Scientist: The target is a redoxin domain-containing protein from Alphaproteobacteria.

Target sequence: MLKPGTKIPELEFPLLAGGSWALQPEANARLRLISFYRGAFCGFCTRFMQQLNDLHTEFAELGIDLAGVSVDSRAVAQAWAKKNQIDKVSVGYGLLRKDVEACGIFASHFSRDGQELYFAEPALWLVKPDGELYLTIQSSVSCGRPDLESLVAGLKLLAVQGFPTRGNA

Starting minibinder: GVDIDEVFEAADVGDIEVFIYEYMKVADEEELKFLEEMDDIIDEFIDSGDYEAYKAKVDEARARYEAWKRRREQ

Co-folded model of the target and the binder:
């Protein structure tokens, strides 16, 4: 699990809208919120991503861009985003196992009757423009996620304070 | 064909979502109907939080599946 106040490892993943998610510290003054989710199969993940999508304007006013990513293929992620009307969050796909491991995110493996699936368990990151991990929340289960309205309220206060680093002792 | 008894067993222990999606990939037309029904039951539970209603619907679906499975295996 990565420590707040440290720089995140190299992380890049393709986006449904085109191009890739990657840090560009010199060109971007905005913070980035990344929701790592289990995949299209996950109902709790879907509800959380819909809530993020609905709160897009609140996050944007705080200078925060929203992304979500799973190990799903492009086709699966695209169908999922369309079906669930997730159109304001930048949806990534094809997250690599090596990147899940390097980011210290919990993962699970389903293996039954010839079916195999690797997937990340839920995690939420807020990353400063220079790559500093400001906030990290991780769960080993699908329902272990923050209340987003409370998170937004708290982030408003932290933004007034200039997002001072915490949790790094 | 798939044996979706494990999906119904997973519904009792909260491990169901990945079973449904993985088994849908290989299900035949009749099996898919049961898996789609289970997916709907889960969506209703996520929206309501009503475990008693969820459990009742799972039990009813399981009974229909078991009856269907017995007929098919003859």
């Amino acid at each position: 699990m990565l420590k707040p106040g440290t720089k995140i490892p190299e992380l890049e993943f393709p986006l449904l809208a085109g191009g890739s998610w990657a840090l560009q510290p010199e060109a971007n003054a905005r913070l980035r919120l990344i929701s790592f989710y289990r995949g299209a199969f996950c109902g709790f993940c879907t509800r959380f991503m819909q809530q993020l999508n609905d709160l897009h304007t609140e996050f944007a006013e705080l200078g925060i861009d929203l992304a979500g990513v799973s190990v799903d293929s492009r086709a699966v992620a695209q169908a999922w985003a369309k079906k669930n009307q997730i159109d304001k969050v930048s949806v990534g796909y094809g997250l690599l196992r090596k990147d899940v491991e390097a980011c210290g995110i919990f993962a699970s493996h389903f293996s039954r009757d010839g079916q195999e699936l690797y997937f990340a368990e839920p995690a939420l990151w807020l990353v400063k423009p220079d790559g500093e991990l400001y906030l990290t929340i991780q769960s080993s289960v699908s329902c272990g996620r923050p209340d987003l309205e409370s998170l937004v309220a708290g982030l408003k206060l932290l933004a007034v304070q200039g997002f001072p680093t915490r949790g790094n002792a | 064909g798939v044996d979706i008894d494990e999906v119904f067993e997973a519904a009792d222990v909260g491990d169901i979502e990945v079973f449904i999606y993985e088994y849908m990939k290989v299900a035949d037309e009749e099996e898919l109907k049961f898996l789609e029904e289970m997916d709907d039951i889960i969506d209703e539970f996520i929206d309501s939080g009503d475990y008693e209603a969820y459990k009742a619907k799972v039990d009813e679906a399981r009974a229909r599946y078991e009856a269907w499975k017995r007929r098919r295996e003859q």

Colleague: Every structure and binding effect discussed here is computed, not measured.

Scientist: What does the binder mutant E6R/V18A do?

Colleague: It is predicted to bind worse than the start, with no reliable pose. Loop residue E6 originally forms a salt bridge with target R112, while V18 in helix 1 nestles against target F41, F110 and F119. Arginine may repel R112 and alanine may underfill that aromatic patch, but the effects cannot be separated.

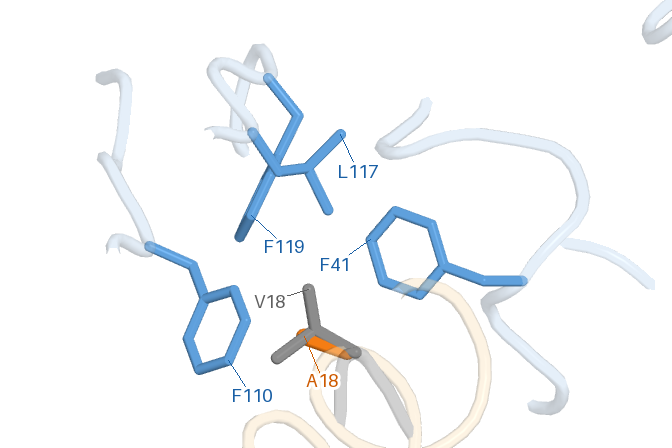
V18A beside target F41, F110, L117 and F119, with the old side chain gray, the new one orange and target residues blue. In every panel, a dashed line is a polar contact in that particular model; only those that persist from model to model count as bonds in the text.

Scientist: And E6R/E17I/V18F/V26F?

Colleague: Predicted binding is far weaker, and the placement is uncertain. In helix 1, E17 normally pairs with target R38, touches F41 and C42, and hydrogen-bonds to the G43 backbone. Isoleucine cannot supply those polar interactions. Phenylalanine might also crowd position 18, whereas V26 has only a glancing contact with target Q115 to lose.

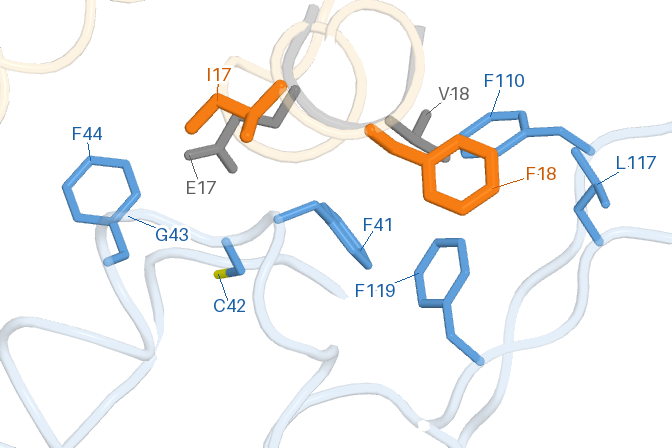
V18F/E17I near target F41, C42, G43, F110 and F119.

Scientist: How about E6N/F19I/E22V/Y23L?

Colleague: Predicted binding is essentially unchanged, so the start remains the current lead. N6 touches target R112 without the salt bridge, and I19 keeps target F110 but loses R112. Like the glutamate, V22 lies against target F110, Q115 and L117. L23 trades a hydrogen bond to target D113 for packing, and V26 settles against target Q115. The lost polar interactions appear replaceable.

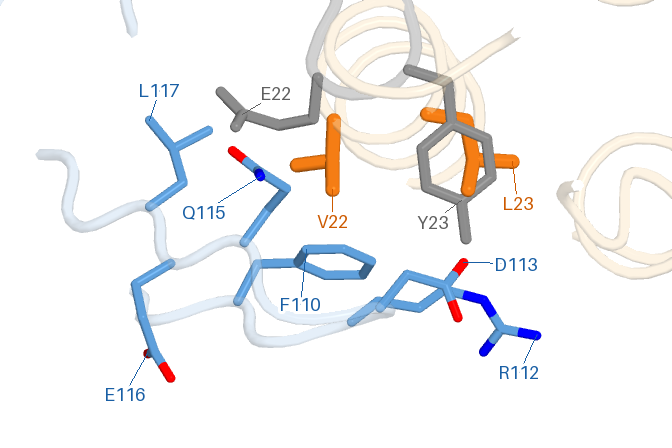
E22V/Y23L with target F110, D113, Q115 and L117.

Scientist: What happens with E17L/E22R?

Colleague: The calculation strongly disfavors it and gives no dependable pose. Leucine removes the carboxylate that holds target R38 and the G43 backbone. Arginine brings a long, positive side chain to the site by target F110, Q115 and L117, with R112 nearby. Either could be responsible.

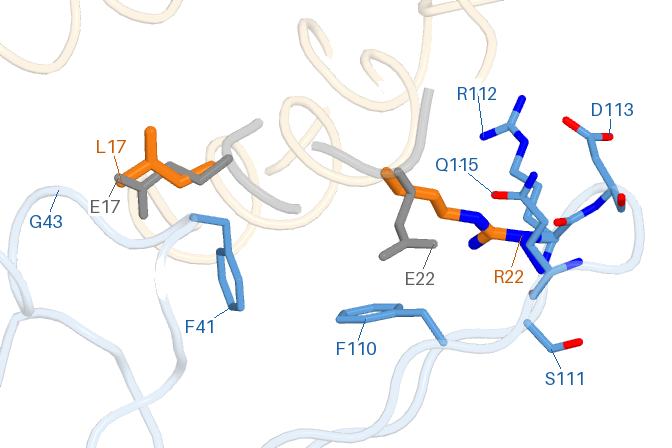
E22R/E17L beside target F41, G43, F110, R112 and Q115.

Scientist: And E22D alone?

Colleague: Predicted binding is greatly reduced, with no clear docking arrangement. Aspartate keeps the charge but is shorter by a methylene. This suggests that glutamate's carbon stem matters for packing against target F110, Q115 and L117, and that drawing the charge inward suits this partly hydrophobic surface poorly.

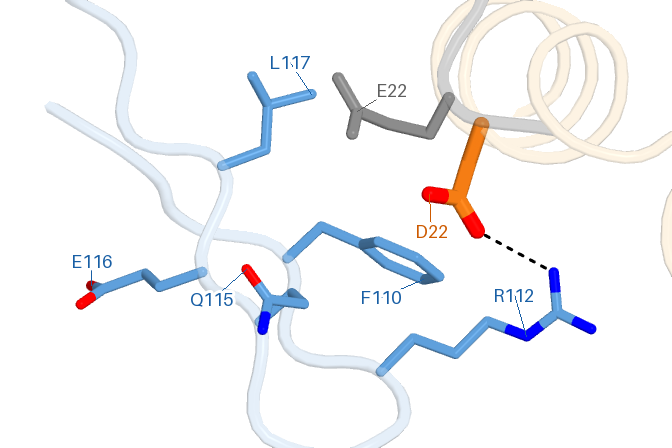
E22D among target F110, R112, Q115, E116 and L117.

Scientist: What about F19M/Y21F/E22L/I46V?

Colleague: The predicted effect is neutral, and the mutant is not kept. M19 only grazes target F110 and R112, where phenylalanine packs. F21 keeps target F41 and adds L117, while L22 leaves L117 and spreads over target F110, S111, R112, Q115 and E116. In helix 2, V46 retains target G43, F44 and R47, adding a backbone hydrogen bond to R47. Gains and losses may cancel.

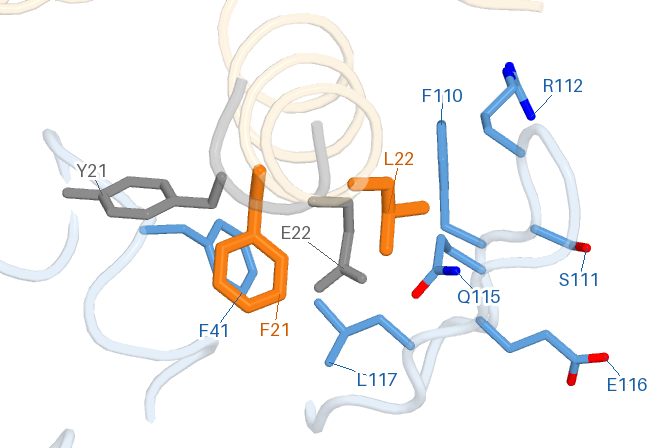
E22L/Y21F with target F41, F110, R112, Q115 and L117.

Scientist: How does E17D/F19M/I46A/D47P fare?

Colleague: Predicted binding is weaker, and the pose is unresolved. D17 may fall short of target R38, M19 removes a ring from target F110 and R112, and A46 offers less surface to target F44. Proline removes binder D47's charge pairing with target R47 and could distort helix 2. No single cause is isolated.

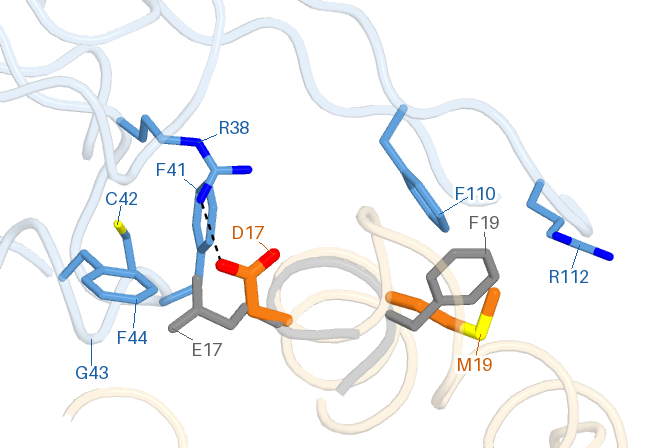
E17D/F19M near target R38, C42, G43, F110 and R112.

Scientist: And Y21L/I46Y?

Colleague: It is predicted to bind much worse and cannot be placed reliably. Leucine replaces the ring resting on target F41, while tyrosine may be too bulky for isoleucine's place against target G43, F44 and R47.

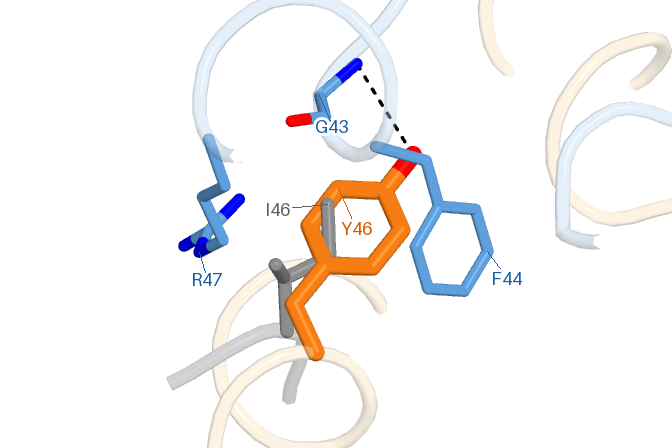
I46Y beside target G43, F44 and R47.

Scientist: What does I46F do by itself?

Colleague: The predicted effect is negative. Phenylalanine meets the same target residues, G43, F44 and R47, so the contacts alone do not explain it. Perhaps a branched aliphatic side chain fits this target helix better than a broad ring.

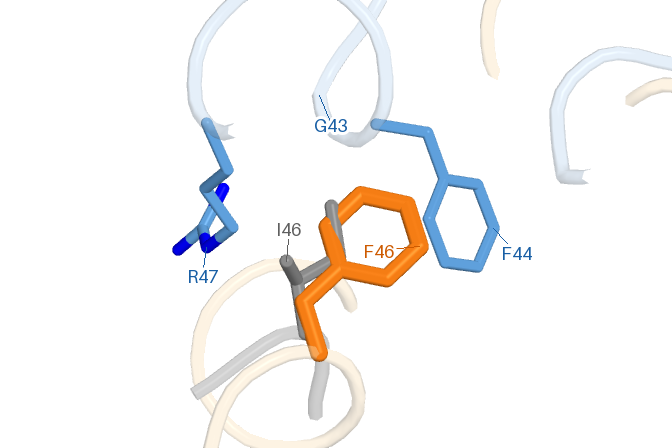
I46F with target G43, F44 and R47.

Scientist: What about E22F/Y23H/K25L/I46F?

Colleague: Predicted binding is sharply reduced, without a trustworthy pose. Besides the already disfavored F46, this mutant puts a ring at the site facing target F110 and L117, alters the hydrogen-bond partner of target D113, and replaces a lysine that skims target Q115. Their separate shares are unknown.

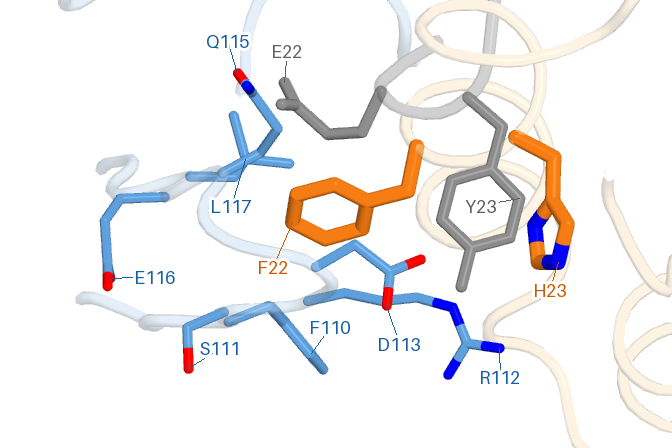
E22F/Y23H near target F110, D113, Q115 and L117.

Scientist: And E6P/E22L?

Colleague: It is predicted to bind better and becomes the current lead. P6 gives up the salt bridge to target R112 and makes no lasting contact. L22 lies against target R112 and Q115, instead of F110, Q115 and L117. Binder G14 gains a backbone hydrogen bond to target R38, and binder D15 and V26 meet target F110 and Q115, respectively, although Y23 loses its bond to target D113. Leucine may suit the carbon stems of its neighbors, and proline may stiffen the loop, but neither is isolated.

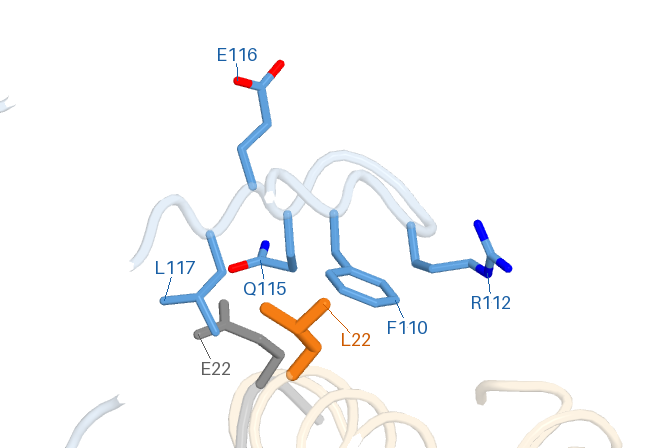
E22L among target F110, R112, Q115, E116 and L117.

Scientist: What does I46F do on this background?

Colleague: Predicted binding is far weaker than for the current lead. F46 still touches target G43, F44 and R47, but binder V13 loses target F44, and L22 loses target R112. New contacts from P6 to target R112 and Y23 to target D113 apparently do not compensate. The ring may shift how the binder sits.

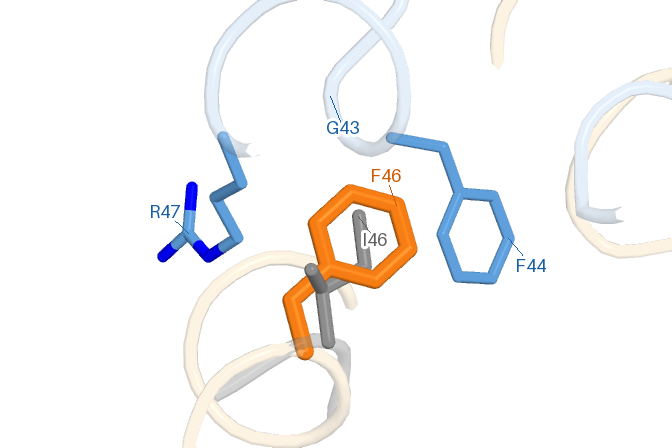
I46F beside target G43, F44 and R47.

Scientist: How about A10I/F19I/D43L/G49K?

Colleague: Predicted binding is improved, and all four replacements join the current lead. I19 keeps target R112 but lets go of F110. In helix 2, binder position 43 exchanges a salt bridge with target R47 for packing against target G43. Loop positions 10 and 49 make no persistent target contact before or after. The contacts offer no clear reason for the gain.

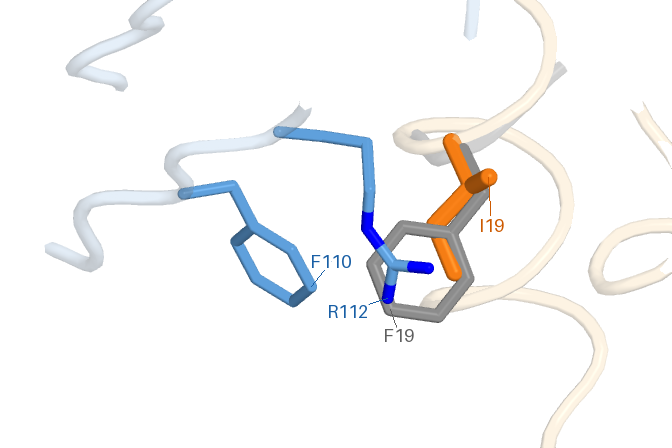
F19I with target F110 and R112.

Scientist: What happens with L22K/V26L?

Colleague: The predicted effect is strongly negative. In the current lead, L22 covers target F110, R112, Q115 and E116. Lysine touches Q115 and L117 and hydrogen-bonds to the E116 backbone, but leaves F110 and R112. L26 merely brushes target Q115, where valine packs, and binder Y23 and K25 lose target R112 and Q115, respectively. The hydrogen bond seems a poor exchange for that packing.

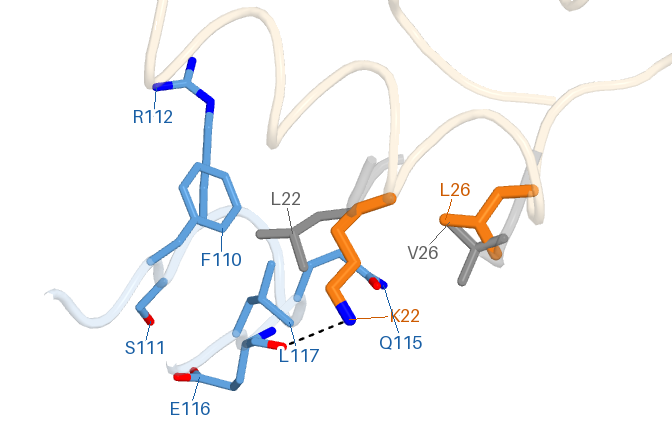
L22K/V26L near target F110, R112, Q115, E116 and L117.

Scientist: And E17P?

Colleague: This mutant is predicted to bind far worse, with no credible pose. Proline cannot reproduce glutamate's salt bridge to target R38 or its hydrogen bond to the target G43 backbone, and it may also disrupt helix 1.

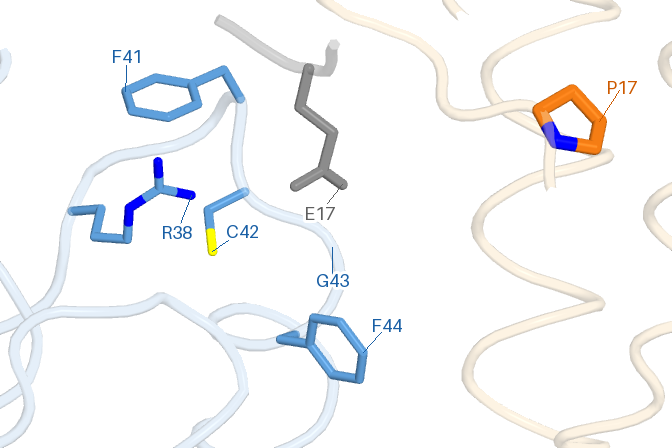
E17P laid onto the earlier design's pose, beside target R38, F41, C42, G43 and F44.

Scientist: What about reverting with L43D?

Colleague: Predicted binding is about the same, so the current lead keeps leucine. Packing against target G43 gives way to a faint touch on target R47. This suggests that D43L contributes little to the earlier gain.

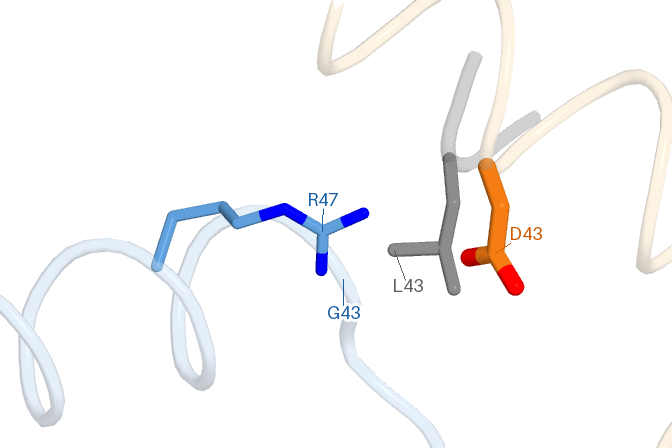
L43D with target G43 and R47.

Scientist: What does E60A do?

Colleague: It is favored by the calculation and enters the current lead. Position 60 lies in helix 3, and neither side chain steadily touches the target, so contacts do not explain this. Alanine's preference for helices or the removal of a negative charge might help indirectly.

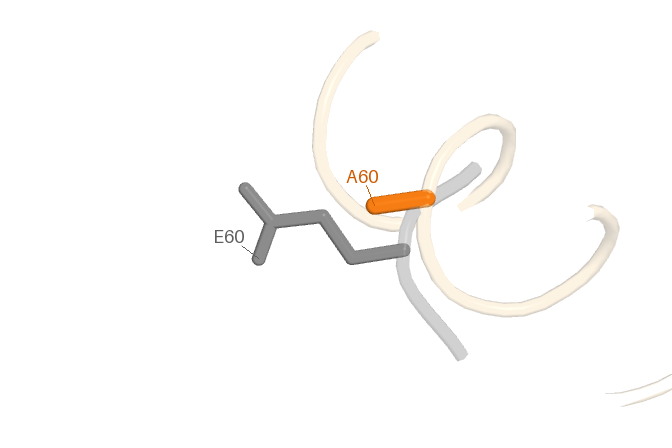
E60A, with no target residue close enough to be drawn.

Scientist: And E17R?

Colleague: Predicted binding is much weaker, and no convincing pose emerges. Glutamate pairs with target R38, rests on C42 and accepts a hydrogen bond from the G43 backbone. Arginine probably repels R38, and its side chain cannot accept that bond. Since arginine suits helices, this points to the carboxylate itself being important.

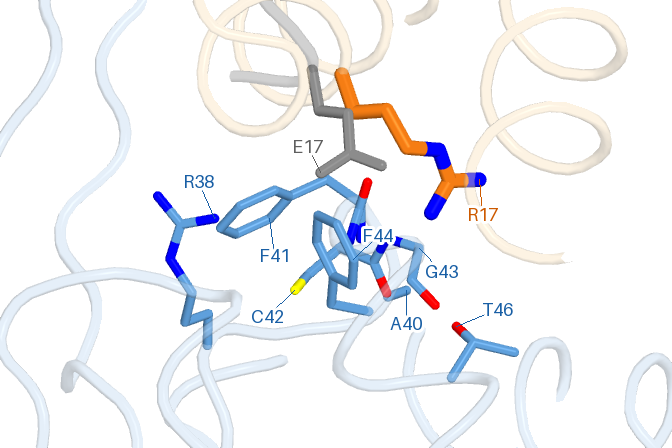
E17R near target R38, F41, C42, G43 and F44.

Scientist: Which design is best overall?

Colleague: The one carrying E6P/A10I/F19I/E22L/D43L/G49K/E60A. It is predicted to bind far better than the start, with a confidently modelled interface.

Final sequence: GVDIDPVFEIADVGDIEVIIYLYMKVADEEELKFLEEMDDIILEFIDSKDYEAYKAKVDAARARYEAWKRRREQ

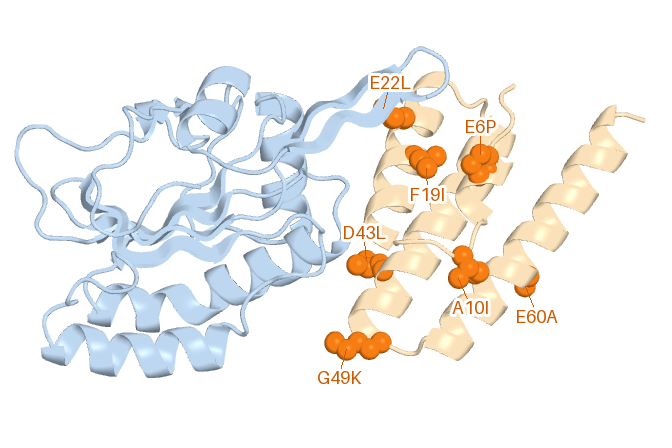
The whole final complex, with the target pale blue, the binder pale orange and side chains that differ from the start as orange spheres.

Scientist: So what does this target want from a binder?

Colleague: The predictions favor glutamate at binder position 17, reaching target R38 and the G43 backbone. Every mutant replacing it fares worse. Beside it, V18 meets target F41, F110 and F119, and an aromatic residue at 21 covers target F41 and L117. Both seem worth keeping, though that evidence comes from combined replacements.

At binder position 22, the favored designs have leucine against the target stretch from F110 to E116. Aspartate is disfavored there, as are combinations containing lysine, arginine or phenylalanine. At 46, the predictions favor isoleucine against target G43 and F44, with valine tolerated in combination, while neighboring D47 pairs with target R47. Binder positions 6, 19, 23 and 43 appear more forgiving. Above all, the predictions argue against losing E17, placing a short acid at 22, or putting an aromatic ring at 46.